# Designing a minibinder for an Actinomadura Hsp90 ATPase activator homologue

The target was the Activator of Hsp90 ATPase homologue 1/2-like C-terminal domain-containing protein from Actinomadura.

Target sequence: MTDASFRPGAALSRDPGTERPVLRLDHRYPRPAERIWRALTDGAELSRWTPWEVAVDPVPGGAIRLAFAGGAPEAGTVTAAEQPRLLEFHWPGIPGSPYDENLRWTVSPDAGGSVLVLDVTLQDLAHAPQSAAGYHLSLAHLDDLLAGRPVRRAQIPPADPRFQPLVDHYTAVLPGEV

Starting binder sequence: MDKKELKNILAVLYFEFASEYKNEKVIEKIEELGEEFLEENPNIFKMSREEKRKAFGKLYKKVKKEVKKL

The predicted pose of the binder on its target:
Amino acid sequence: MTDASFRPGAALSRDPGTERPVLRLDHRYPRPAERIWRALTDGAELSRWTPWEVAVDPVPGGAIRLAFAGGAPEAGTVTAAEQPRLLEFHWPGIPGSPYDENLRWTVSPDAGGSVLVLDVTLQDLAHAPQSAAGYHLSLAHLDDLLAGRPVRRAQIPPADPRFQPLVDHYTAVLPGEV
Amino acid sequence: MDKKELKNILAVLYFEFASEYKNEKVIEKIEELGEEFLEENPNIFKMSREEKRKAFGKLYKKVKKEVKKL
């Protein structure tokens, strides 16, 4: 499977409640919603397909802790969890970075598979291409995980040779304002 | 120097300056400034969230300024 064959849907909008930009990525996986739910909520699985080392308590008010590449974890909060269709959490990022984000994952059954939608409420629209590139790689790794293929993720997304081409791609295709 | 803390700092800087990631001079500058920042702020990850936000904000401005010179 080549990178050219993995093409999630991507869009930008504005959250009318917060006025923050929202990056949407979506992809259909040929697995039932409960299998997708496990990939979203089992910290050991999350640590395989995302660039983070993750521990999560997938209930409203539960803690989520994320760390890059063996770094020190930052604490976030689960704000919604409705198995198997909805997981939402806030990850404040490293303080002062542009990556204070809210992630909302929705899973909808679709003809023997599921559509996974990720809505990322961004701190700053200018960083949408970098966030899109990172989440694109994670969603591609999720495809490998779900297919039983080896998952080979870089220690951080910029170390993946596909990262910068994806940043360039999303810079070209995402709108410059919302 | 705590290598885990340095990795966090560098990961954020690499994300911020991804369009320049392939430039070896930019990479070297980012690593130099990240190391200097941690040396100047050895307890940065134990500080309050607001103190961390202010310190990292200064780091990003300095990195942006220095990278533009390259």

All structures and binding outcomes here were estimated by computation, and none was measured.

## Binder helices 1 and 3

The first mutant combined K7P and E16R in helix 1 with A18T in the following loop. The starting binder had no reliable placement on the target, so the old residues had no assignable partners. The combination was predicted to be neutral. Placement remained uncertain, and the starting design stayed as the parent sequence.

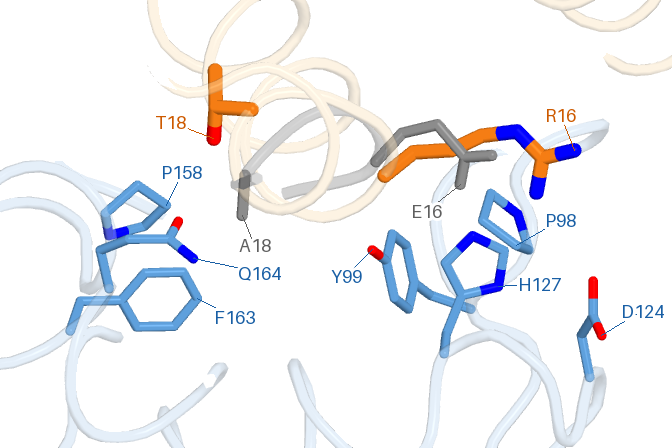
E16R and A18T with target Tyr99, His127 and Phe163, showing old side chains in gray, new ones in orange and target residues in blue. Only one of the repeated predictions is pictured each time, with dashes for its possible hydrogen bonds; the description keeps to bonds found in a majority of the models.

K52V replaced a long, charged helix 3 side chain, with no known partner, by a short, branched one. Predicted affinity decreased. With neither version docked convincingly, contacts offered no explanation.

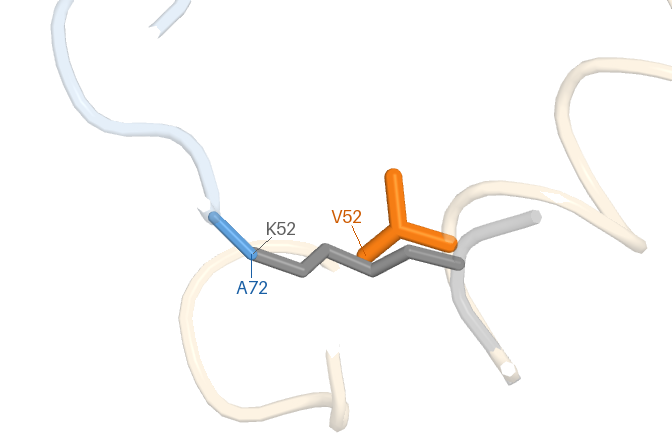
K52V with target Ala72, the old binder superimposed on the new pose.

R49Y, R53D and F56M removed two positive charges and an aromatic ring from helix 3, none with established contacts. This mutant came out behind in the prediction. It also lacked a dependable pose, and no single edit could be blamed.

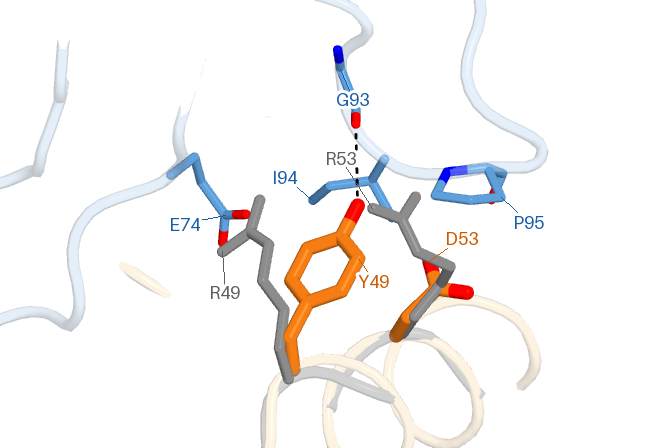
R49Y and R53D with target Glu74, Ile94 and Pro95, the old binder superimposed on the new pose.

A18D put a negative charge on the binder's loop, where the alanine's surroundings were still undefined. The result was a predicted loss, with no trustworthy interface to account for it.

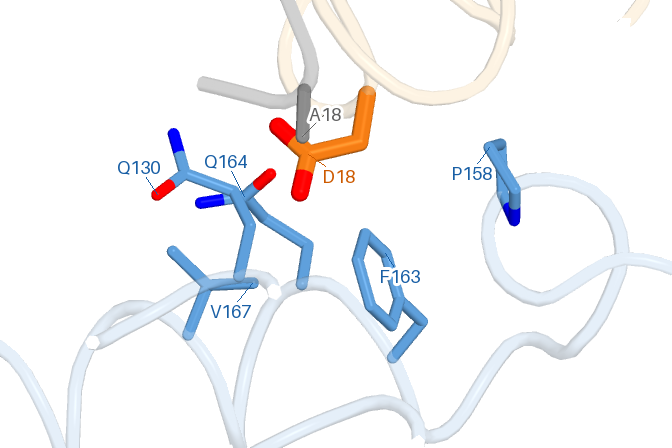
A18D with target Gln130, Pro158, Phe163 and Gln164.

V12F and F15Y enlarged two helix 1 side chains, while R49G removed one from helix 3. None had identifiable partners. Predicted affinity was about the same, and the binding mode stayed unresolved.

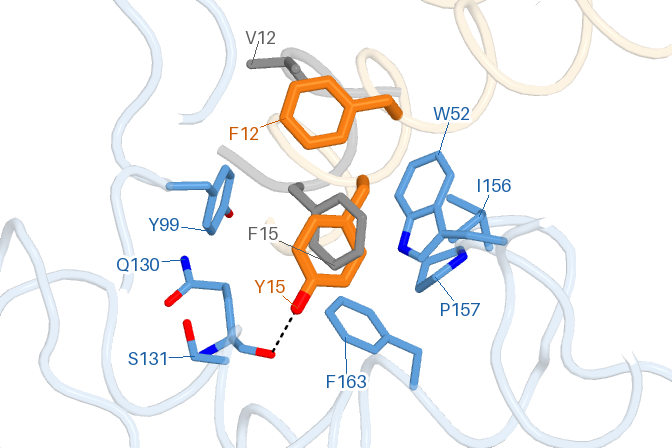
F15Y and V12F with target Trp52, Tyr99, Ile156 and Phe163.

R53I exchanged a helix 3 arginine of unknown contacts for a hydrophobic residue. The prediction showed essentially no change, and again no clear pose. The parent sequence was still the starting design.

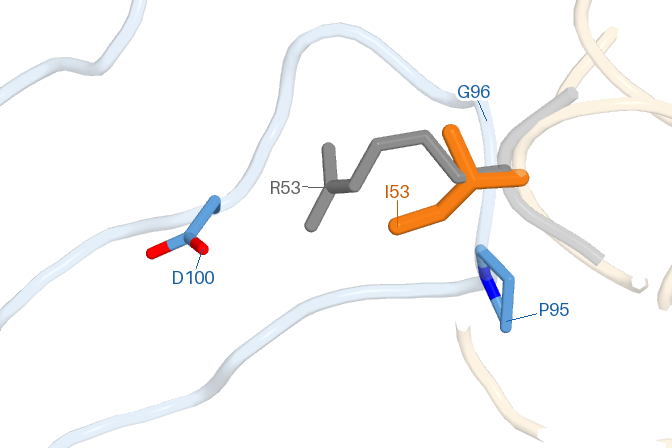
R53I with target Pro95, Gly96 and Asp100.

K52R kept the positive charge of binder Lys52, which had no defined partner, but changed its tip to a guanidinium group. Predicted affinity was far higher, and a credible complex emerged. Arg52 lay against target Gly96, Ser97 and Pro98 and hydrogen-bonded to the Ser97 backbone. Its broad, flat tip may have helped settle helix 3 on this loop. The mutant became the parent sequence.

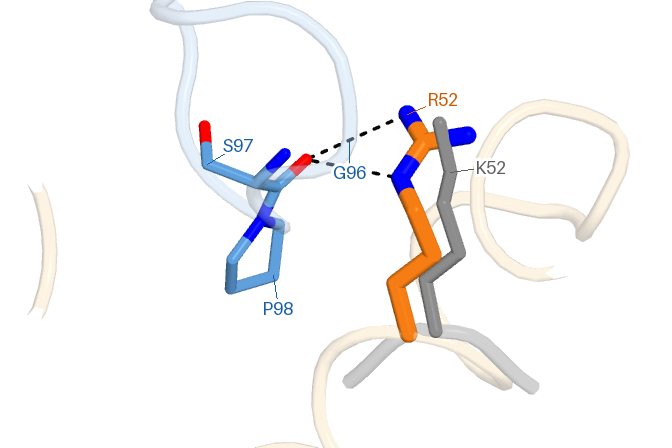
K52R with target Gly96, Ser97 and Pro98, the old binder superimposed on the new pose.

## Helix 1 and the surface around target Pro158

N8D, Y14H and F15M all altered helix 1. Binder Asn8 had hydrogen-bonded to the backbone of target Ala72 and touched Ile94 and Pro95. Binder Tyr14 had rested on Ile156 and Pro158, and binder Phe15 on both of those plus Phe68, Pro157 and Phe163. The prediction was a large loss, and the pose became unreliable. Aspartate lacks asparagine's hydrogen-bond donor, which could have mattered, although its effect was not isolated.

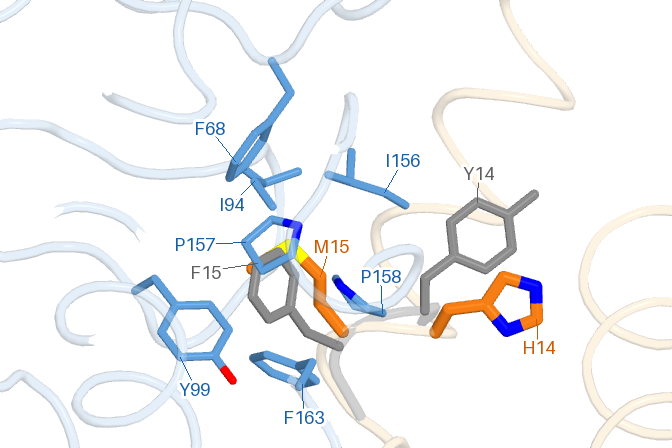
F15M and Y14H with target Phe68, Ile156, Pro158 and Phe163.

Y14H alone changed the binder ring that covered target Ile156 and Pro158. It was predicted to be deleterious. His14 kept both partners, but binder Tyr21 lost target Pro158 and Ala159, and binder Asn8 lost Pro95. New contacts from binder Ala11 to Phe68 and Val12 to Ser97 apparently did not compensate. Aromatic rings stack well on proline, and the smaller, more polar histidine probably covered it less effectively.

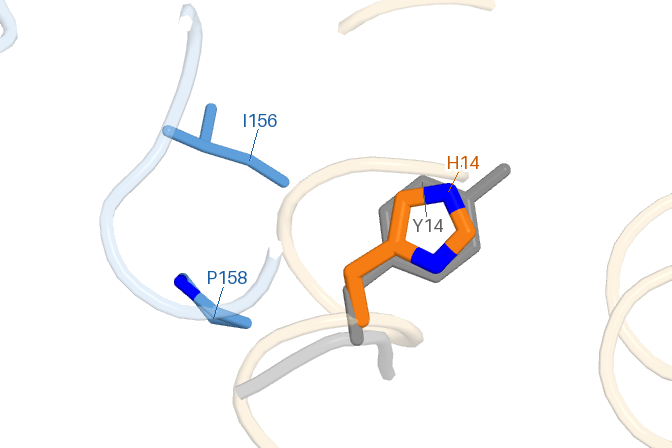
Y14H with target Ile156 and Pro158.

A11V, F15M and E16D came next. Binder Ala11 had only grazed target Ile94 and Ile156, Phe15 had occupied the patch of Phe68, Ile156, Pro157, Pro158 and Phe163, and Glu16 had hydrogen-bonded to His127. Predicted affinity increased, and all three edits entered the parent sequence.

Val11 now packed against target Phe68 and Ile156. Met15 gave up those two, kept the prolines and Phe163, and reached Tyr99 and Gln130. Asp16 hydrogen-bonded to both Tyr99 and His127. The larger valine and flexible methionine seemed to share the hydrophobic surface more effectively, though no edit could be credited individually. Smaller contacts also shifted, with binder Lys7 gaining target Gly71 and binder Phe45 losing Pro95.

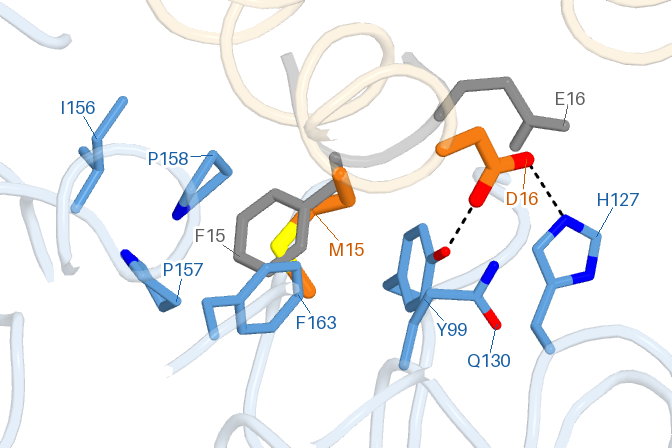
F15M and E16D with target Tyr99, His127, Gln130 and Phe163.

## The target loops around Gly71 and Pro95

K4L, A18N and F56I touched three separate regions. Binder Lys4 had lain on target Gly71 and Ala72, with a backbone-to-backbone hydrogen bond to the latter. Binder Ala18 had met Phe163, and binder Phe56 had covered Ile94 and Ser97. The mutant came out far behind in the prediction and had no convincing pose. A polar amide beside Phe163 or a smaller side chain over Ile94 could each have disturbed hydrophobic packing.

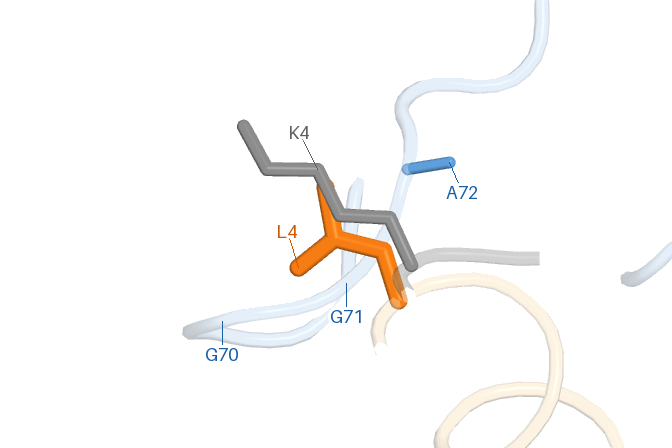
K4L with target Gly70, Gly71 and Ala72.

K7Y, V12Y and R52F introduced three aromatic rings. Binder Lys7 had contacted target Gly70 and Gly71, Val12 had fitted against Ile94, Ser97 and Tyr99, and Arg52 by now rested on Pro95. Predicted affinity fell sharply, and the binder could no longer be placed with confidence. Rigid rings may have crowded these closely approaching loops.

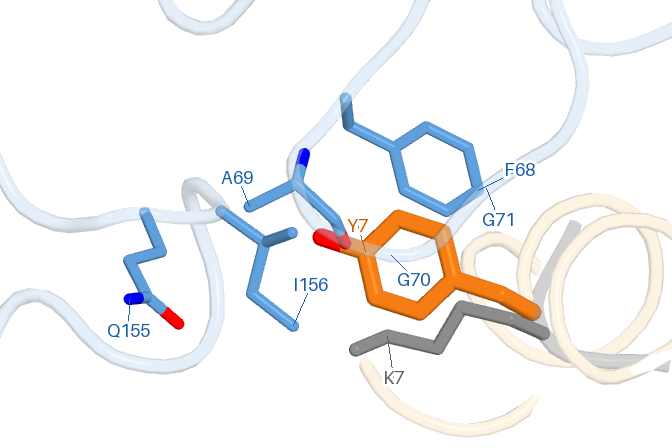
K7Y with target Phe68, Gly70 and Gly71, the mutant superimposed on the earlier design's pose.

Another mutant carried K7V, A18V, R52E and Y60F. In the same order, the old residues had touched target Gly70 and Gly71, Phe163, Pro95, and Pro98. A large predicted loss followed, again without a dependable pose. Charge reversal at binder position 52 was one candidate cause among the four edits.

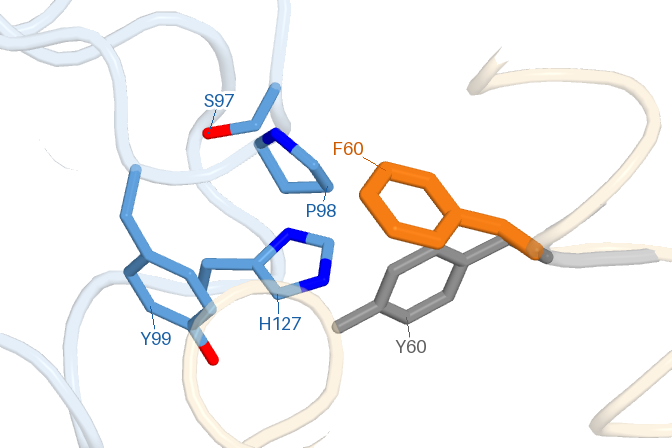
Y60F with target Ser97, Pro98 and His127, the mutant superimposed on the earlier design's pose.

E5S, S19A and R52E were then combined. Binder Glu5 had brushed target Ala72, Ser19 had packed on Gln164 and formed a backbone hydrogen bond with it, and Arg52 had leaned on Pro95. Predicted affinity was much lower. The new residues kept the same neighbors, but the bond to Gln164 disappeared. Glu52 may also have been unwelcome in a region containing the target's acidic Glu74 and Asp100. Both mutants bearing it fared poorly, though neither tested it alone.

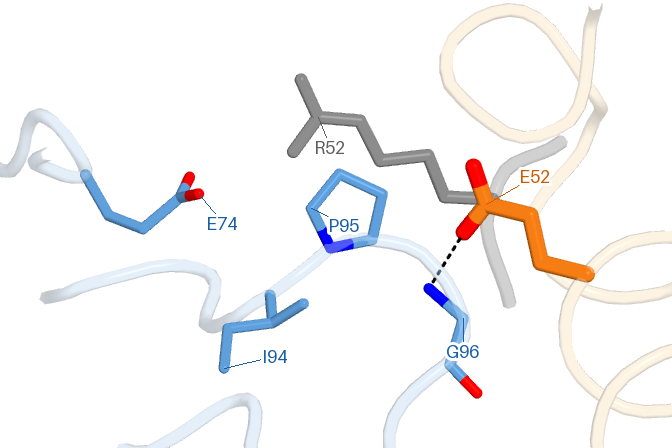
R52E with target Glu74, Ile94, Pro95 and Gly96.

## Contacts with target Pro158 and the Ile94 to Asp100 loop

Y14K, M15F, D16E and R49K altered both helices. Binder Tyr14 had covered target Pro158, Met15 had spanned Tyr99, Gln130, Pro157, Pro158 and Phe163, and Asp16 had bonded to Tyr99 and His127. Binder Arg49 had packed on Pro95 and formed a salt bridge with Asp100. The set was predicted to be strongly deleterious.

Lys49 made no lasting contact, Glu16 bonded only to His127, and Phe15 traded Gln130 for Phe68. Lys14 touched Ile156 and Pro158, while binder Arg53 lost Gly96. The missing salt bridge and hydrogen bond were plausible causes, suggesting that keeping a charge does not preserve an interaction when the side chain's reach changes.

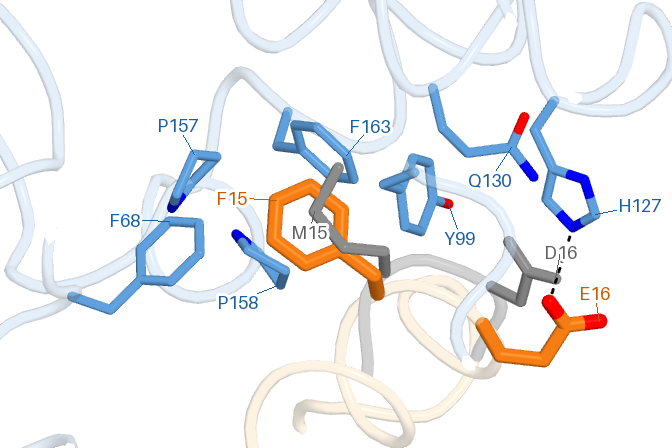
M15F and D16E with target Phe68, Tyr99, His127 and Phe163.

Y14H was tested alone on the current parent sequence, where binder Tyr14 touched only target Pro158. Predicted affinity decreased. His14 still met Pro158, so the contacts did not explain the difference, though poorer coverage by a smaller ring remained plausible.

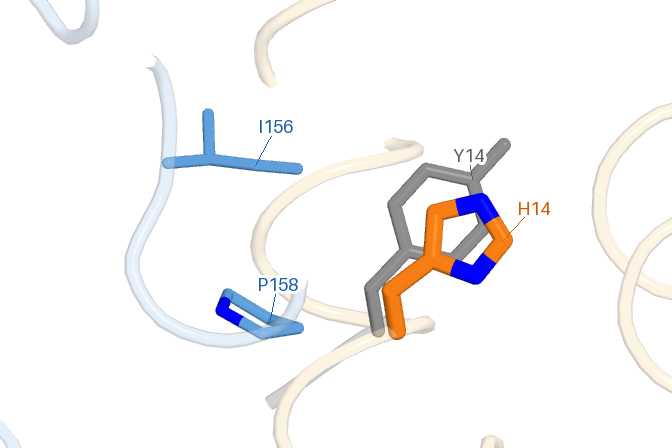
Y14H with target Ile156 and Pro158.

Y14H was also combined with R52V, G57K and Y60M. Binder Tyr14 had rested on target Pro158, Arg52 on Pro95 and Tyr60 on Pro98, while Gly57 had no persistent partner. The outcome was a large predicted gain, and all four edits were kept.

Val52 nestled against target Ile94, Pro95, Gly96 and Ser97. His14 stayed on Pro158, Lys57 made no stable contact, and Met60 only skimmed Pro98 and His127. Binder Val12 and Phe56 gained Pro98 and Arg49 gained Gly96, while Val12 lost Ile94 and Ser97, and Asn8 lost Ile94. The loop may have seated better against helix 3, and lysine generally favors a helix more than glycine does. Yet valine at position 52 had been a predicted loss in the starting design, as had Y14H twice alone, so the benefit belonged to this combination in this background.

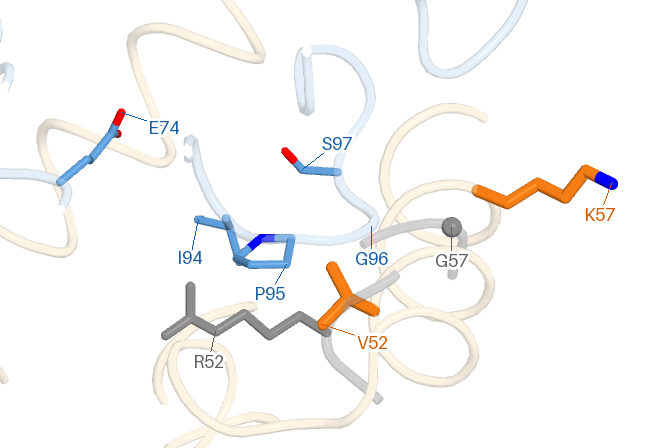
R52V and G57K with target Glu74, Ile94, Pro95, Gly96 and Ser97.

## The interface as a whole

That mutant was the best design overall, with a confidently modelled interface and far higher predicted affinity than the start. It carried A11V, Y14H, F15M, E16D, K52V, G57K and Y60M.

Final binder sequence: MDKKELKNILVVLHMDFASEYKNEKVIEKIEELGEEFLEENPNIFKMSREEVRKAFKKLMKKVKKEVKKL

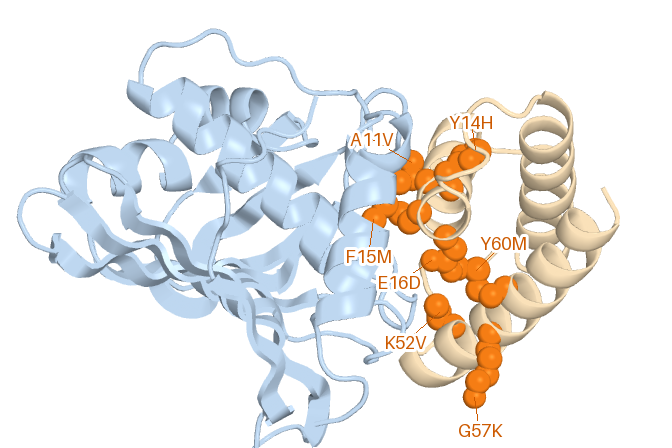
The final complex, with the target in pale blue, the binder in pale orange and side chains that differ from the start as orange spheres.

The predictions favored hydrophobic cover for the target surface formed by Phe68, Ile156, Pro157, Pro158 and Phe163. Binder Val11 and the flexible Met15 provided it, helped by Ala18 and Tyr21. Position 14 suited a ring against Pro158, with tyrosine preferred to histidine in direct comparisons. On the target's Ile94 to Tyr99 stretch, the favored arrangement paired compact Val12 and Val52 with aromatic Phe45 and Phe56, although position 52 depended on context and had also suited arginine.

Polar contacts framed this packing. Binder Lys4 and Asn8 bonded to the backbone of target Ala72, Asn8 also to Glu74, Asp16 to His127, and the Ser19 backbone to Gln164. Binder Arg49 reached Asp100 and Gln123 despite the nearby positive charge of target Arg20.

On the evidence of combined edits only, the predictions discouraged aromatic bulk at binder positions 7, 12 and 52 together, acidic residues at 8 or 52, and lysine in place of Arg49.